The starting design was a nanobody against a bacterial zinc finger Ogr/Delta-type domain-containing protein, and it sat on that target using all three CDR loops and part of its framework. All structures and binding effects here are model predictions, and experiments might show something different.

The target sequence: MDQKPTCPHCGTEMKKWRTPEYSTWTSNFQWVCFNDECPYYVRGWDWIWKEQGVKASYRHRLDPATGTTGPLPAWDKDAHKDQIIEE

The starting nanobody: ELQLVESGGGLVQAGGSLTVSCAASGDISSFDILGWSRQAPGKERELVAEIFDFGPPSYADTVKGRFTISRDNAKNTLYLQMNSLKPEDTAMYYCSAQRFLRFGETAHWGQGTQVTVSG

This is the structural model for those sequences.
């Protein structure tokens, strides 16, 4: 119960991130890796640029209600950090 | 104004397969996240599968290995291939589209297509 999940890409503890009401997700929060040095995040910049021509990346996200994981799009290193739930 | 219309639902026996489709009135390539959710009577809507502009699709634990989400941008259509169907997959299936890079925009939902698995 007190253990926080770790990011599968970098091993850093993930943070609770408040789920936006405009999203399709129903949980109150998602677990998100906010490590700016995470290989998933770092490599995402080149990947999105090559595939889409857009300056953006993604963070690893885990939905605690469904077990789904996937990207959370991030346009800069500070994207989404204002919705972190600190405890 | 994006409109999403699901089709392809129906009655199928347990162990069977079914593909549901979601036709969009606009360009689905502009959306960051496309998805399928389902709602059985008396239950909350639950996410089933998501497909992103980048990276692999994601699936709920209850459907992993049995369901496949895909899209055809030329036809503005999202698909959900459902294999090895079980009675507990019986639900109204809804497609959705979300632009995360345009904050504040509410997700778009279709009206749903009924899938009933007997058996």
């Amino acid at each position: 119960m007190d253990q926080k999940p770790t990011c599968p890409h970098c091993g850093t503890e993930m943070k609770k991130w408040r789920t936006p009401e405009y999203s399709t997700w129903t949980s109150n929060f998602q677990w998100v890796c906010f490590n700016d040095e995470c290989p998933y995040y770092v490599r995402g910049w080149d990947w999105i640029w090559k595939e889409q021509g857009v300056k953006a990346s993604y963070r690893h996200r885990l939905d605690p209600a469904t077990g789904t994981t996937g990207p959370l799009p991030a346009w800069d290193k500070d994207a989404h950090k204002d919705q972190i739930i600190e405890e | 104004e994006l409109q999403l219309v699901e089709s392809g639902g129906g009655l199928v026996q347990a162990g069977g397969s079914l593909t549901v489709s979601c036709a969009a009135s606009g360009d689905i390539s502009s959306f960051d996240i496309l998805g399928w959710s389902r709602q059985a009577p008396g239950k909350e809507r639950e996410l089933v599968a998501e497909i992103f502009d980048f990276g692999p699709p994601s699936y709920a634990d209850t459907v992993k290995g049995r369901f496949t989400i895909s899209r055809d941008n030329a036809k503005n259509t999202l698909y959900l291939q459902m294999n090895s169907l079980k009675p507990e997959d019986t639900a109204m299936y809804y497609c959705s589209a979300q632009r995360f890079l345009r904050f504040g925009e509410t997700a778009h939902w279709g009206q749903g297509t009924q899938v009933t698995v007997s058996g």

Numbering runs sequentially along each chain, not by an antibody scheme.

Let's walk across the interface. In CDR2, E50 hydrogen-bonded to target W25 and formed a salt bridge with target R61. Binder F52 lay against target G70 and P71, binder F54 reached target I48, Y58, P71 and P73, and binder S58 hydrogen-bonded to the target backbone. From CDR1, I33 leaned on target W25. CDR3 met the target loop around Y22 and S23, and its F100 covered a broad patch including target W25 and P73. Framework residues L47 and W109 rested on target T68 and T24, respectively.

Each trial mutated the best nanobody so far, which we'll call the parent, and was compared with it.

## Trial 1: F52L

F52L, in CDR2, gave a predicted loss. The phenylalanine had rested on target G70 and P71, and with leucine the binder could not be placed reliably. Glycine and proline offer a shallow surface that probably suits a flat ring better than a branched chain.

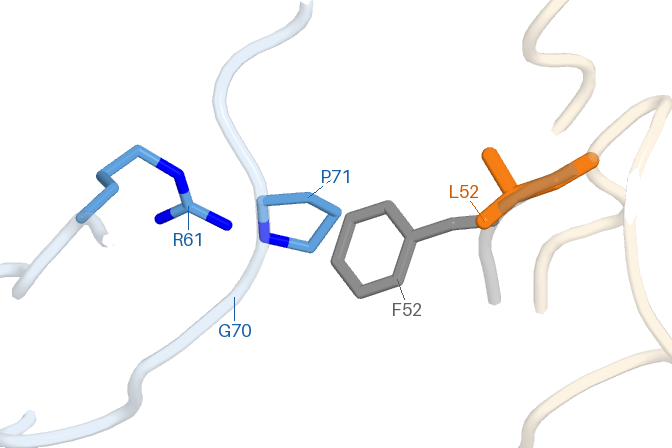
F52L beside target R61, G70 and P71, with the old side chain gray, the new one orange and target residues blue. Each close-up shows one of several predicted models, with close polar atoms joined by dashes; the description keeps to bonds found in a majority of the models.

## Trial 2: Q98W

In CDR3, Q98W was expected to hurt. Glutamine had fitted against target S23, and the variant had no convincing binding pose. A rigid indole may have been too bulky beside that loop.

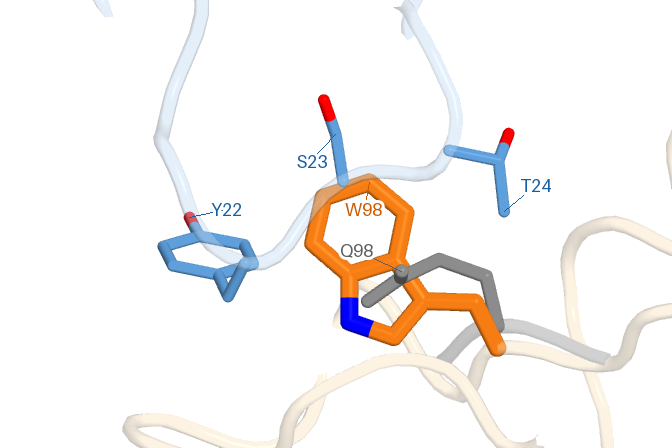
Q98W, overlaid on the parent's pose, near target Y22, S23 and T24.

## Trial 3: S58R

The CDR2 mutation S58R was predicted to be harmful. Serine had hydrogen-bonded to the backbone of target T69, a close approach that a long arginine would probably disturb. Where the variant sat was unclear.

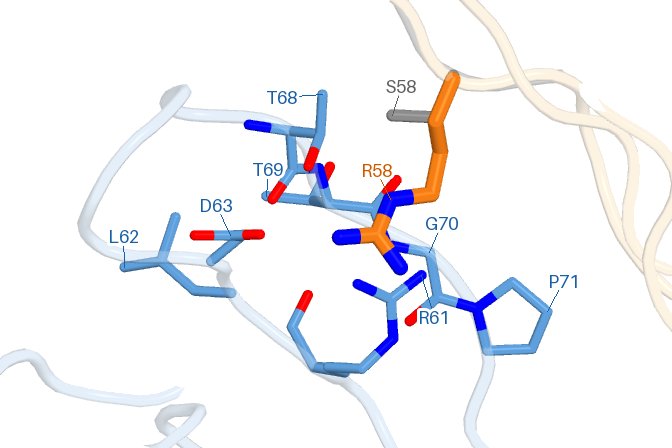
S58R, overlaid on the parent's pose, near target R61, D63, T68 and T69.

## Trial 4: F52L and Q98Y

Pairing F52L with Q98Y produced a predicted loss. The original residues had touched target G70, P71 and S23, and no dependable pose emerged without them. F52L had been unfavorable alone, so we can say only that tyrosine failed to rescue it.

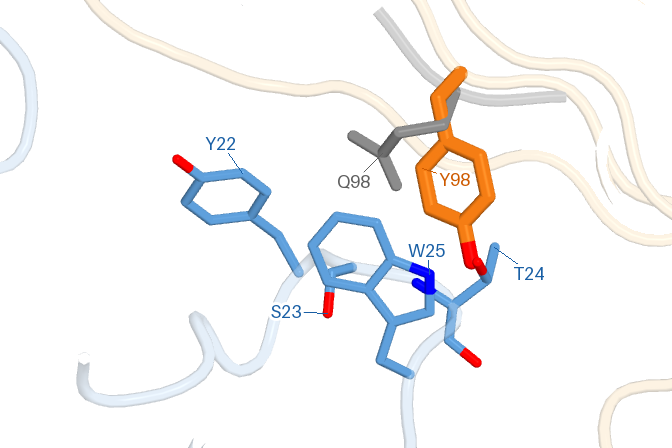
Q98Y, overlaid on the parent's pose, along target Y22 to W25.

## Trial 5: E50R

Reversing a CDR2 charge with E50R was expected to hurt. Glutamate had hydrogen-bonded to target W25 and paired with target R61. The variant's placement was uncertain, but in the parent's pose it would bring positive charges together.

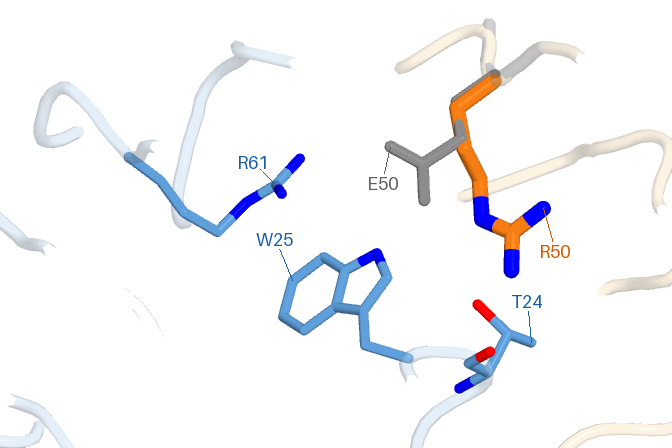
E50R, overlaid on the parent's pose, near target T24, W25 and R61.

## Trial 6: E50Q

E50Q also brought a predicted loss, and left the pose in doubt. Glutamine keeps glutamate's size and can hydrogen-bond, but cannot form a salt bridge with target R61. That suggests the negative charge itself mattered.

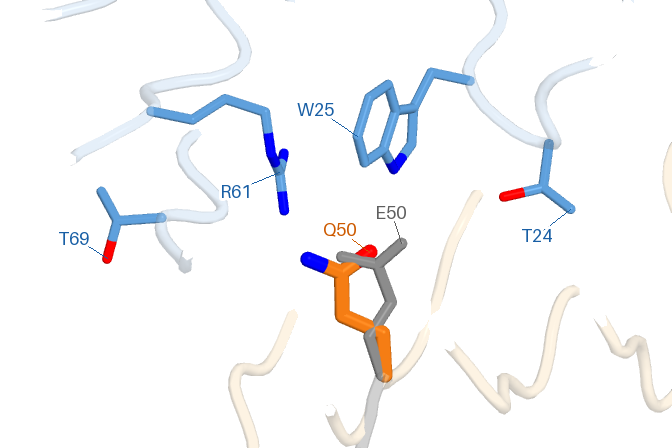
E50Q, overlaid on the parent's pose, near target W25, R61 and T69.

## Trial 7: F100S

F100S, in CDR3, gave a predicted gain and became the parent. Phenylalanine had touched target W17, P20, W25, L72, P73 and H80, yet serine made no lasting contact at all.

So what happened? The binder shifted. Its F52 traded target G70 for P73, its F54 traded target Y58 for A56, its P56 picked up target Y58, and its L47 left target T68. Perhaps the phenylalanine, despite all that packing, had held the rest of the interface in a less favorable position.

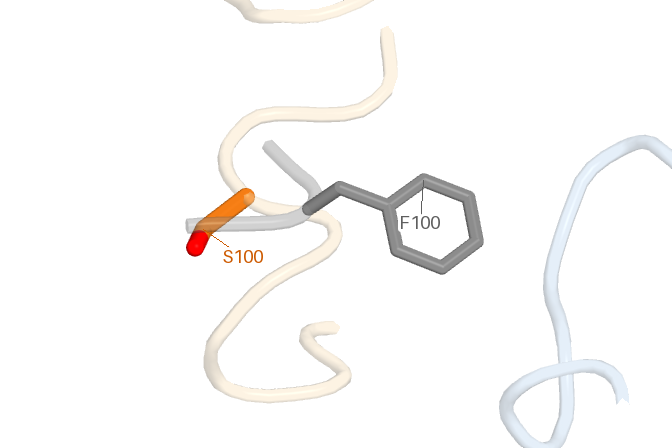
F100S, with the old binder overlaid on the new pose and no target residue close enough to draw.

## Trial 8: F54Y and G104N

Together, F54Y in CDR2 and G104N in CDR3 were predicted to be harmless but no improvement, so the parent stayed. Tyrosine kept the contacts with target I48, A56 and P73 and added V54. Where glycine had grazed target P20 and E21, asparagine settled against them and hydrogen-bonded to the E21 backbone. Binder Q98, however, lost target S23, and these changes may have cancelled out.

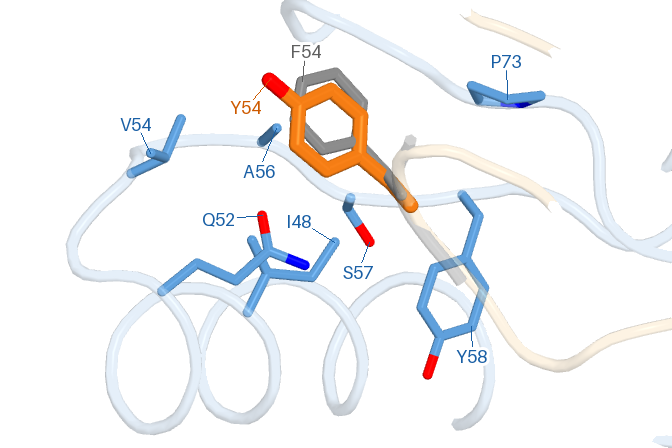
F54Y among target I48, V54, A56 and P73.

## Trial 9: I33V and F52W

A large predicted loss followed I33V in CDR1 with F52W in CDR2. Both parent residues had touched target W25, with F52 also covering target P71 and P73. The variant found no clear pose. Shrinking one side chain while enlarging the other may have spoiled their shared fit, though we cannot separate their effects.

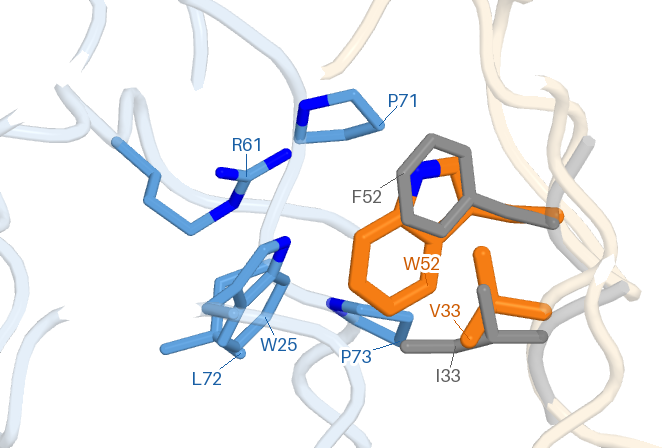
F52W and I33V near target W25, R61, P71 and P73.

## Trial 10: Q98H

Q98H was expected to hurt badly. Glutamine had lain against target S23, and histidine left the binder's position unresolved. Every ring tried here appeared in a poorer design, suggesting that this loop suits a flexible, polar amide.

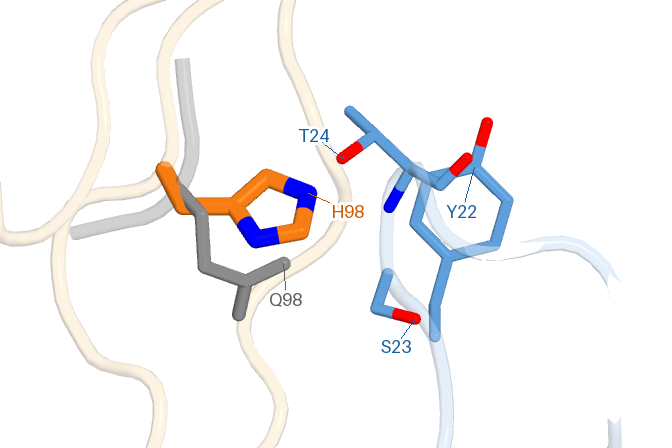
Q98H beside target Y22, S23 and T24.

## Trial 11: E50I

E50I was predicted to be very harmful. Isoleucine can supply neither the hydrogen bond to target W25 nor the salt bridge to target R61, and no reliable complex emerged. As with arginine and glutamine, losing the carboxylate was the likely cause.

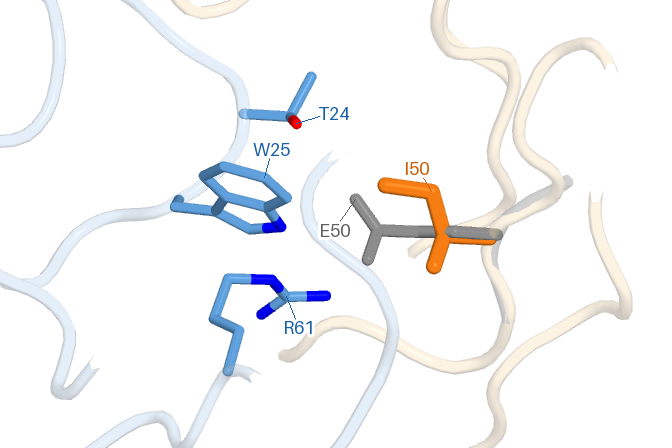
E50I, overlaid on the parent's pose, near target T24, W25 and R61.

## Trial 12: R102F

The CDR3 mutation R102F caused a large predicted loss. Arginine had rested against target W75, and the variant could not be positioned with confidence. A positive guanidinium group can interact favorably with an indole face, and a neutral ring may have been a poor substitute.

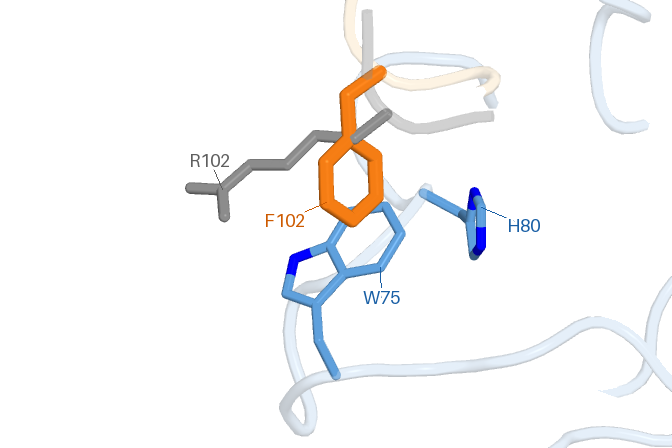
R102F, overlaid on the parent's pose, near target W75 and H80.

## Trial 13: D32L and G55E

D32L in CDR1 with G55E in CDR2 was predicted to be helpful, and both were carried forward. Aspartate had made no consistent contact, whereas leucine gave target P73 a nonpolar partner. Glycine had only brushed target I48, Q52 and Y58, whereas glutamate lay against target Y40 and hydrogen-bonded to it.

The pose moved again. Framework R45 gained a backbone hydrogen bond to target T26, binder L47 returned to target T68, and binder F52 traded target P73 back for G70. Binder E50 lost its packing against target W25, and binder D53 its backbone hydrogen bond to target Q52. Either mutation, or both, could have driven the gain.

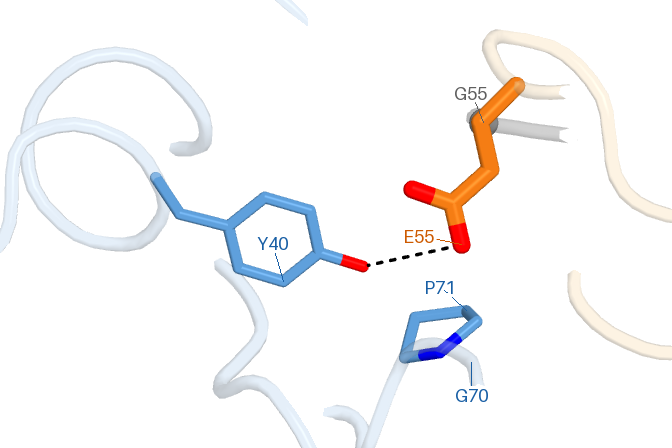
G55E, with the old binder overlaid on the new pose, near target Y40, G70 and P71.

## Trial 14: F52D

With F52D came a large predicted loss. Aspartate kept target P71 but lost G70, and a new hydrogen bond from binder E55 to target H9 did not compensate. A small, charged group probably covered this surface poorly and was costly to pull out of water.

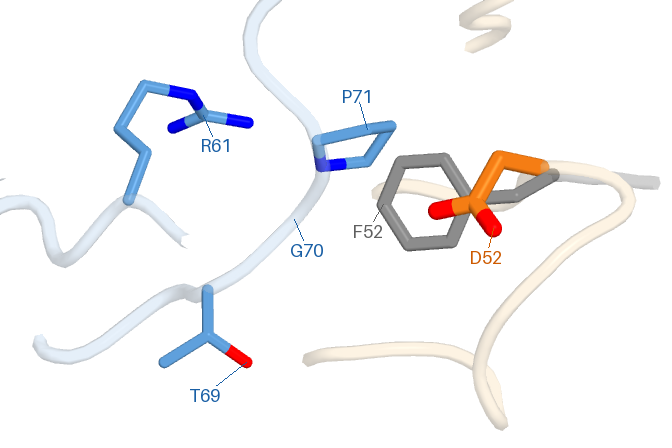
F52D beside target R61, T69, G70 and P71.

## Trial 15: F54L and F103V

F54L, combined with F103V in CDR3, was expected to hurt. Binder F54 had touched target Y40, W47, Y58 and P71, and leucine exchanged Y40 and P71 for I48 and E51. Binder position 103 only skimmed target Y22 before and after. Removing a ring from an aromatic patch is a plausible cause, but neither mutation was tested alone.

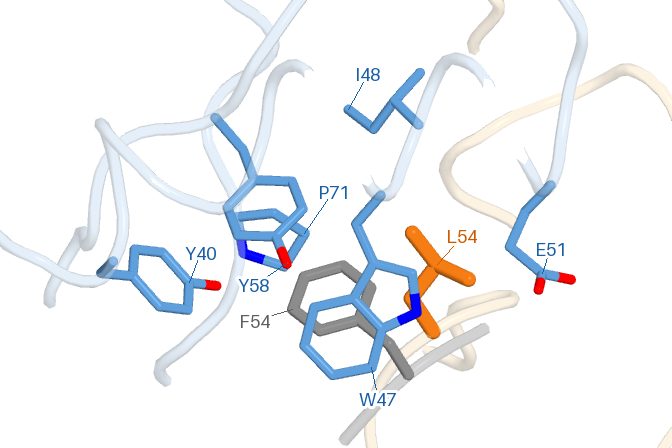
F54L among target Y40, W47, I48, E51, Y58 and P71.

## Trial 16: L32H and F54S

The pair L32H and F54S was predicted to be strongly harmful. Leucine had covered target P73, and phenylalanine the aromatic patch around target W47 and Y58. With both made polar, no trustworthy pose remained, possibly because too much hydrophobic packing was lost.

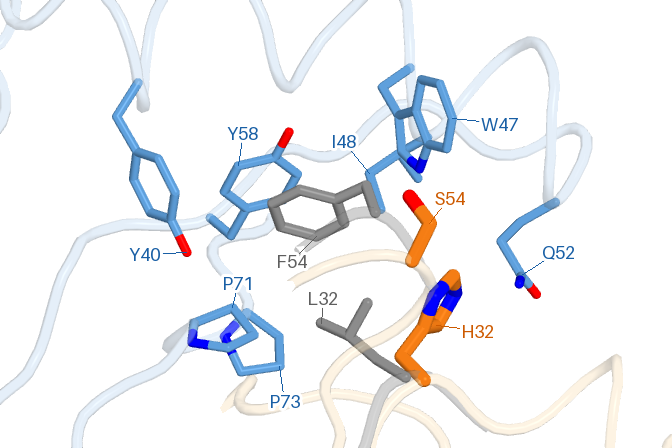
F54S and L32H, overlaid on the parent's pose, near target Y40, W47, Y58, P71 and P73.

## Trial 17: F54Y

On its own, F54Y gave a predicted loss. The ring still met target W47, Y58 and P71, but no longer Y40. Remember that tyrosine had been tolerated alongside G104N in an earlier pose. Its hydroxyl may have been harder to accommodate in these new surroundings.

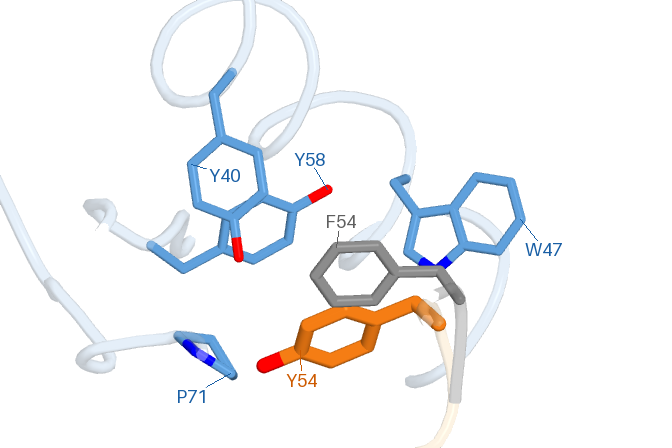
F54Y among target Y40, W47, Y58 and P71.

## Trial 18: D53M

In CDR2, D53M was expected to hurt. Aspartate had lightly touched target W47 and Q52, while methionine made firmer contact with Q52. The contacts did not explain this result.

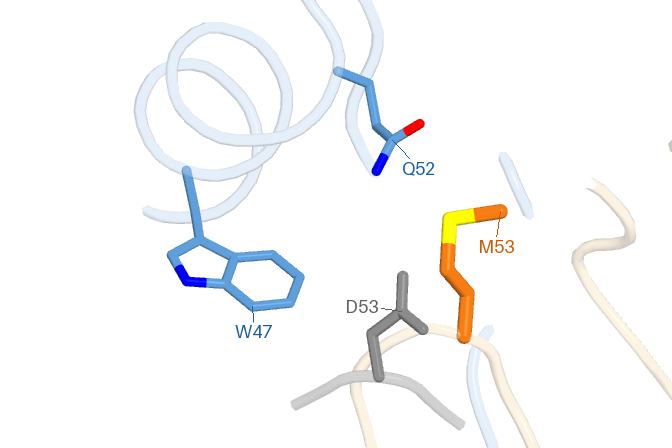
D53M beside target W47 and Q52.

## Trial 19: S100W

S100W, in CDR3, delivered a large predicted gain and was kept. Serine had scarcely reached target P73 and W75, whereas tryptophan lay against target V54, A56 and P73. Binder L32 gained target I48, and binder L101 gained target P73 while giving up a backbone hydrogen bond to target Y22.

Why would a large ring be favored where removing one had been favored earlier? The original phenylalanine had faced a mostly different patch, before the pose shifted and before D32L and G55E. In the new arrangement, tryptophan probably filled a nonpolar space that serine left open.

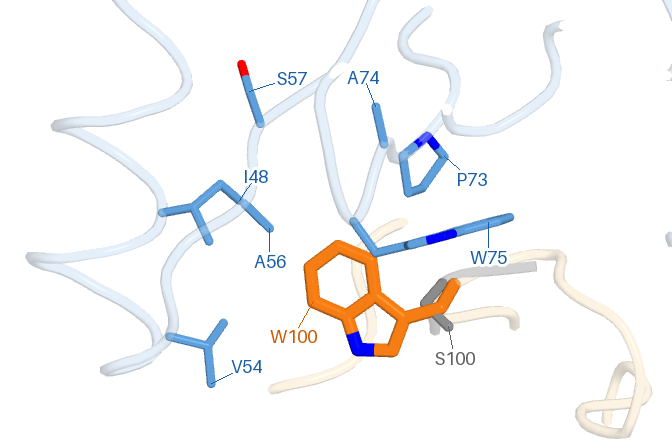
S100W among target I48, V54, A56, P73 and W75.

## The resulting design

The best design overall carried D32L, G55E and W100 in place of the original F100, for a large predicted gain over the start and a confidently modelled interface.

Its sequence: ELQLVESGGGLVQAGGSLTVSCAASGDISSFLILGWSRQAPGKERELVAEIFDFEPPSYADTVKGRFTISRDNAKNTLYLQMNSLKPEDTAMYYCSAQRWLRFGETAHWGQGTQVTVSG

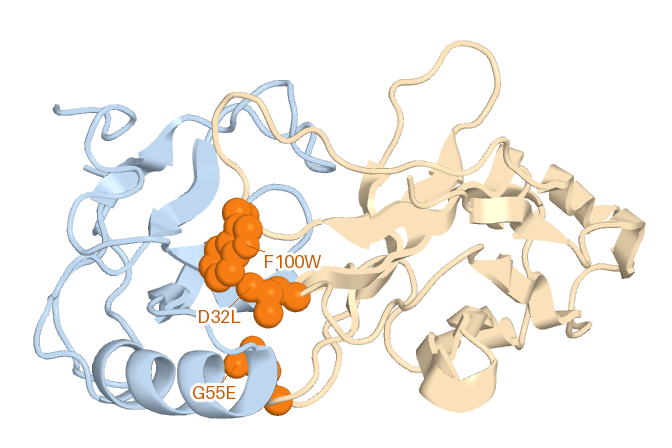
The whole final complex, with the target pale blue, the binder pale orange and side chains that differ from the start as orange spheres.

So what does this target want from a binder? The predictions favored nonpolar cover around the target's G70 to P73 strand and the neighboring helix. That meant binder F52 on target G70 and P71, binder F54 on target W47 and Y58, and, in the final pose, binder W100 on target V54, A56 and P73. Binder L32 on target P73 and binder E55 on target Y40 were favored as a pair.

They also favored specific polar partners: a negative E50 for target W25 and R61, a small S58 for the target T69 backbone, a flexible Q98 for target S23 and T24, and R102 against target W75. At binder position 53, aspartate was preferred to methionine.

The binder changes they disfavored were removing the charge at 50 or 102, putting rings at 98 or arginine at 58, and replacing the phenylalanine at 52 or, in the later pose, at 54. Finally, more contact did not always mean better predicted binding, so judge each side chain in the pose it has to fit.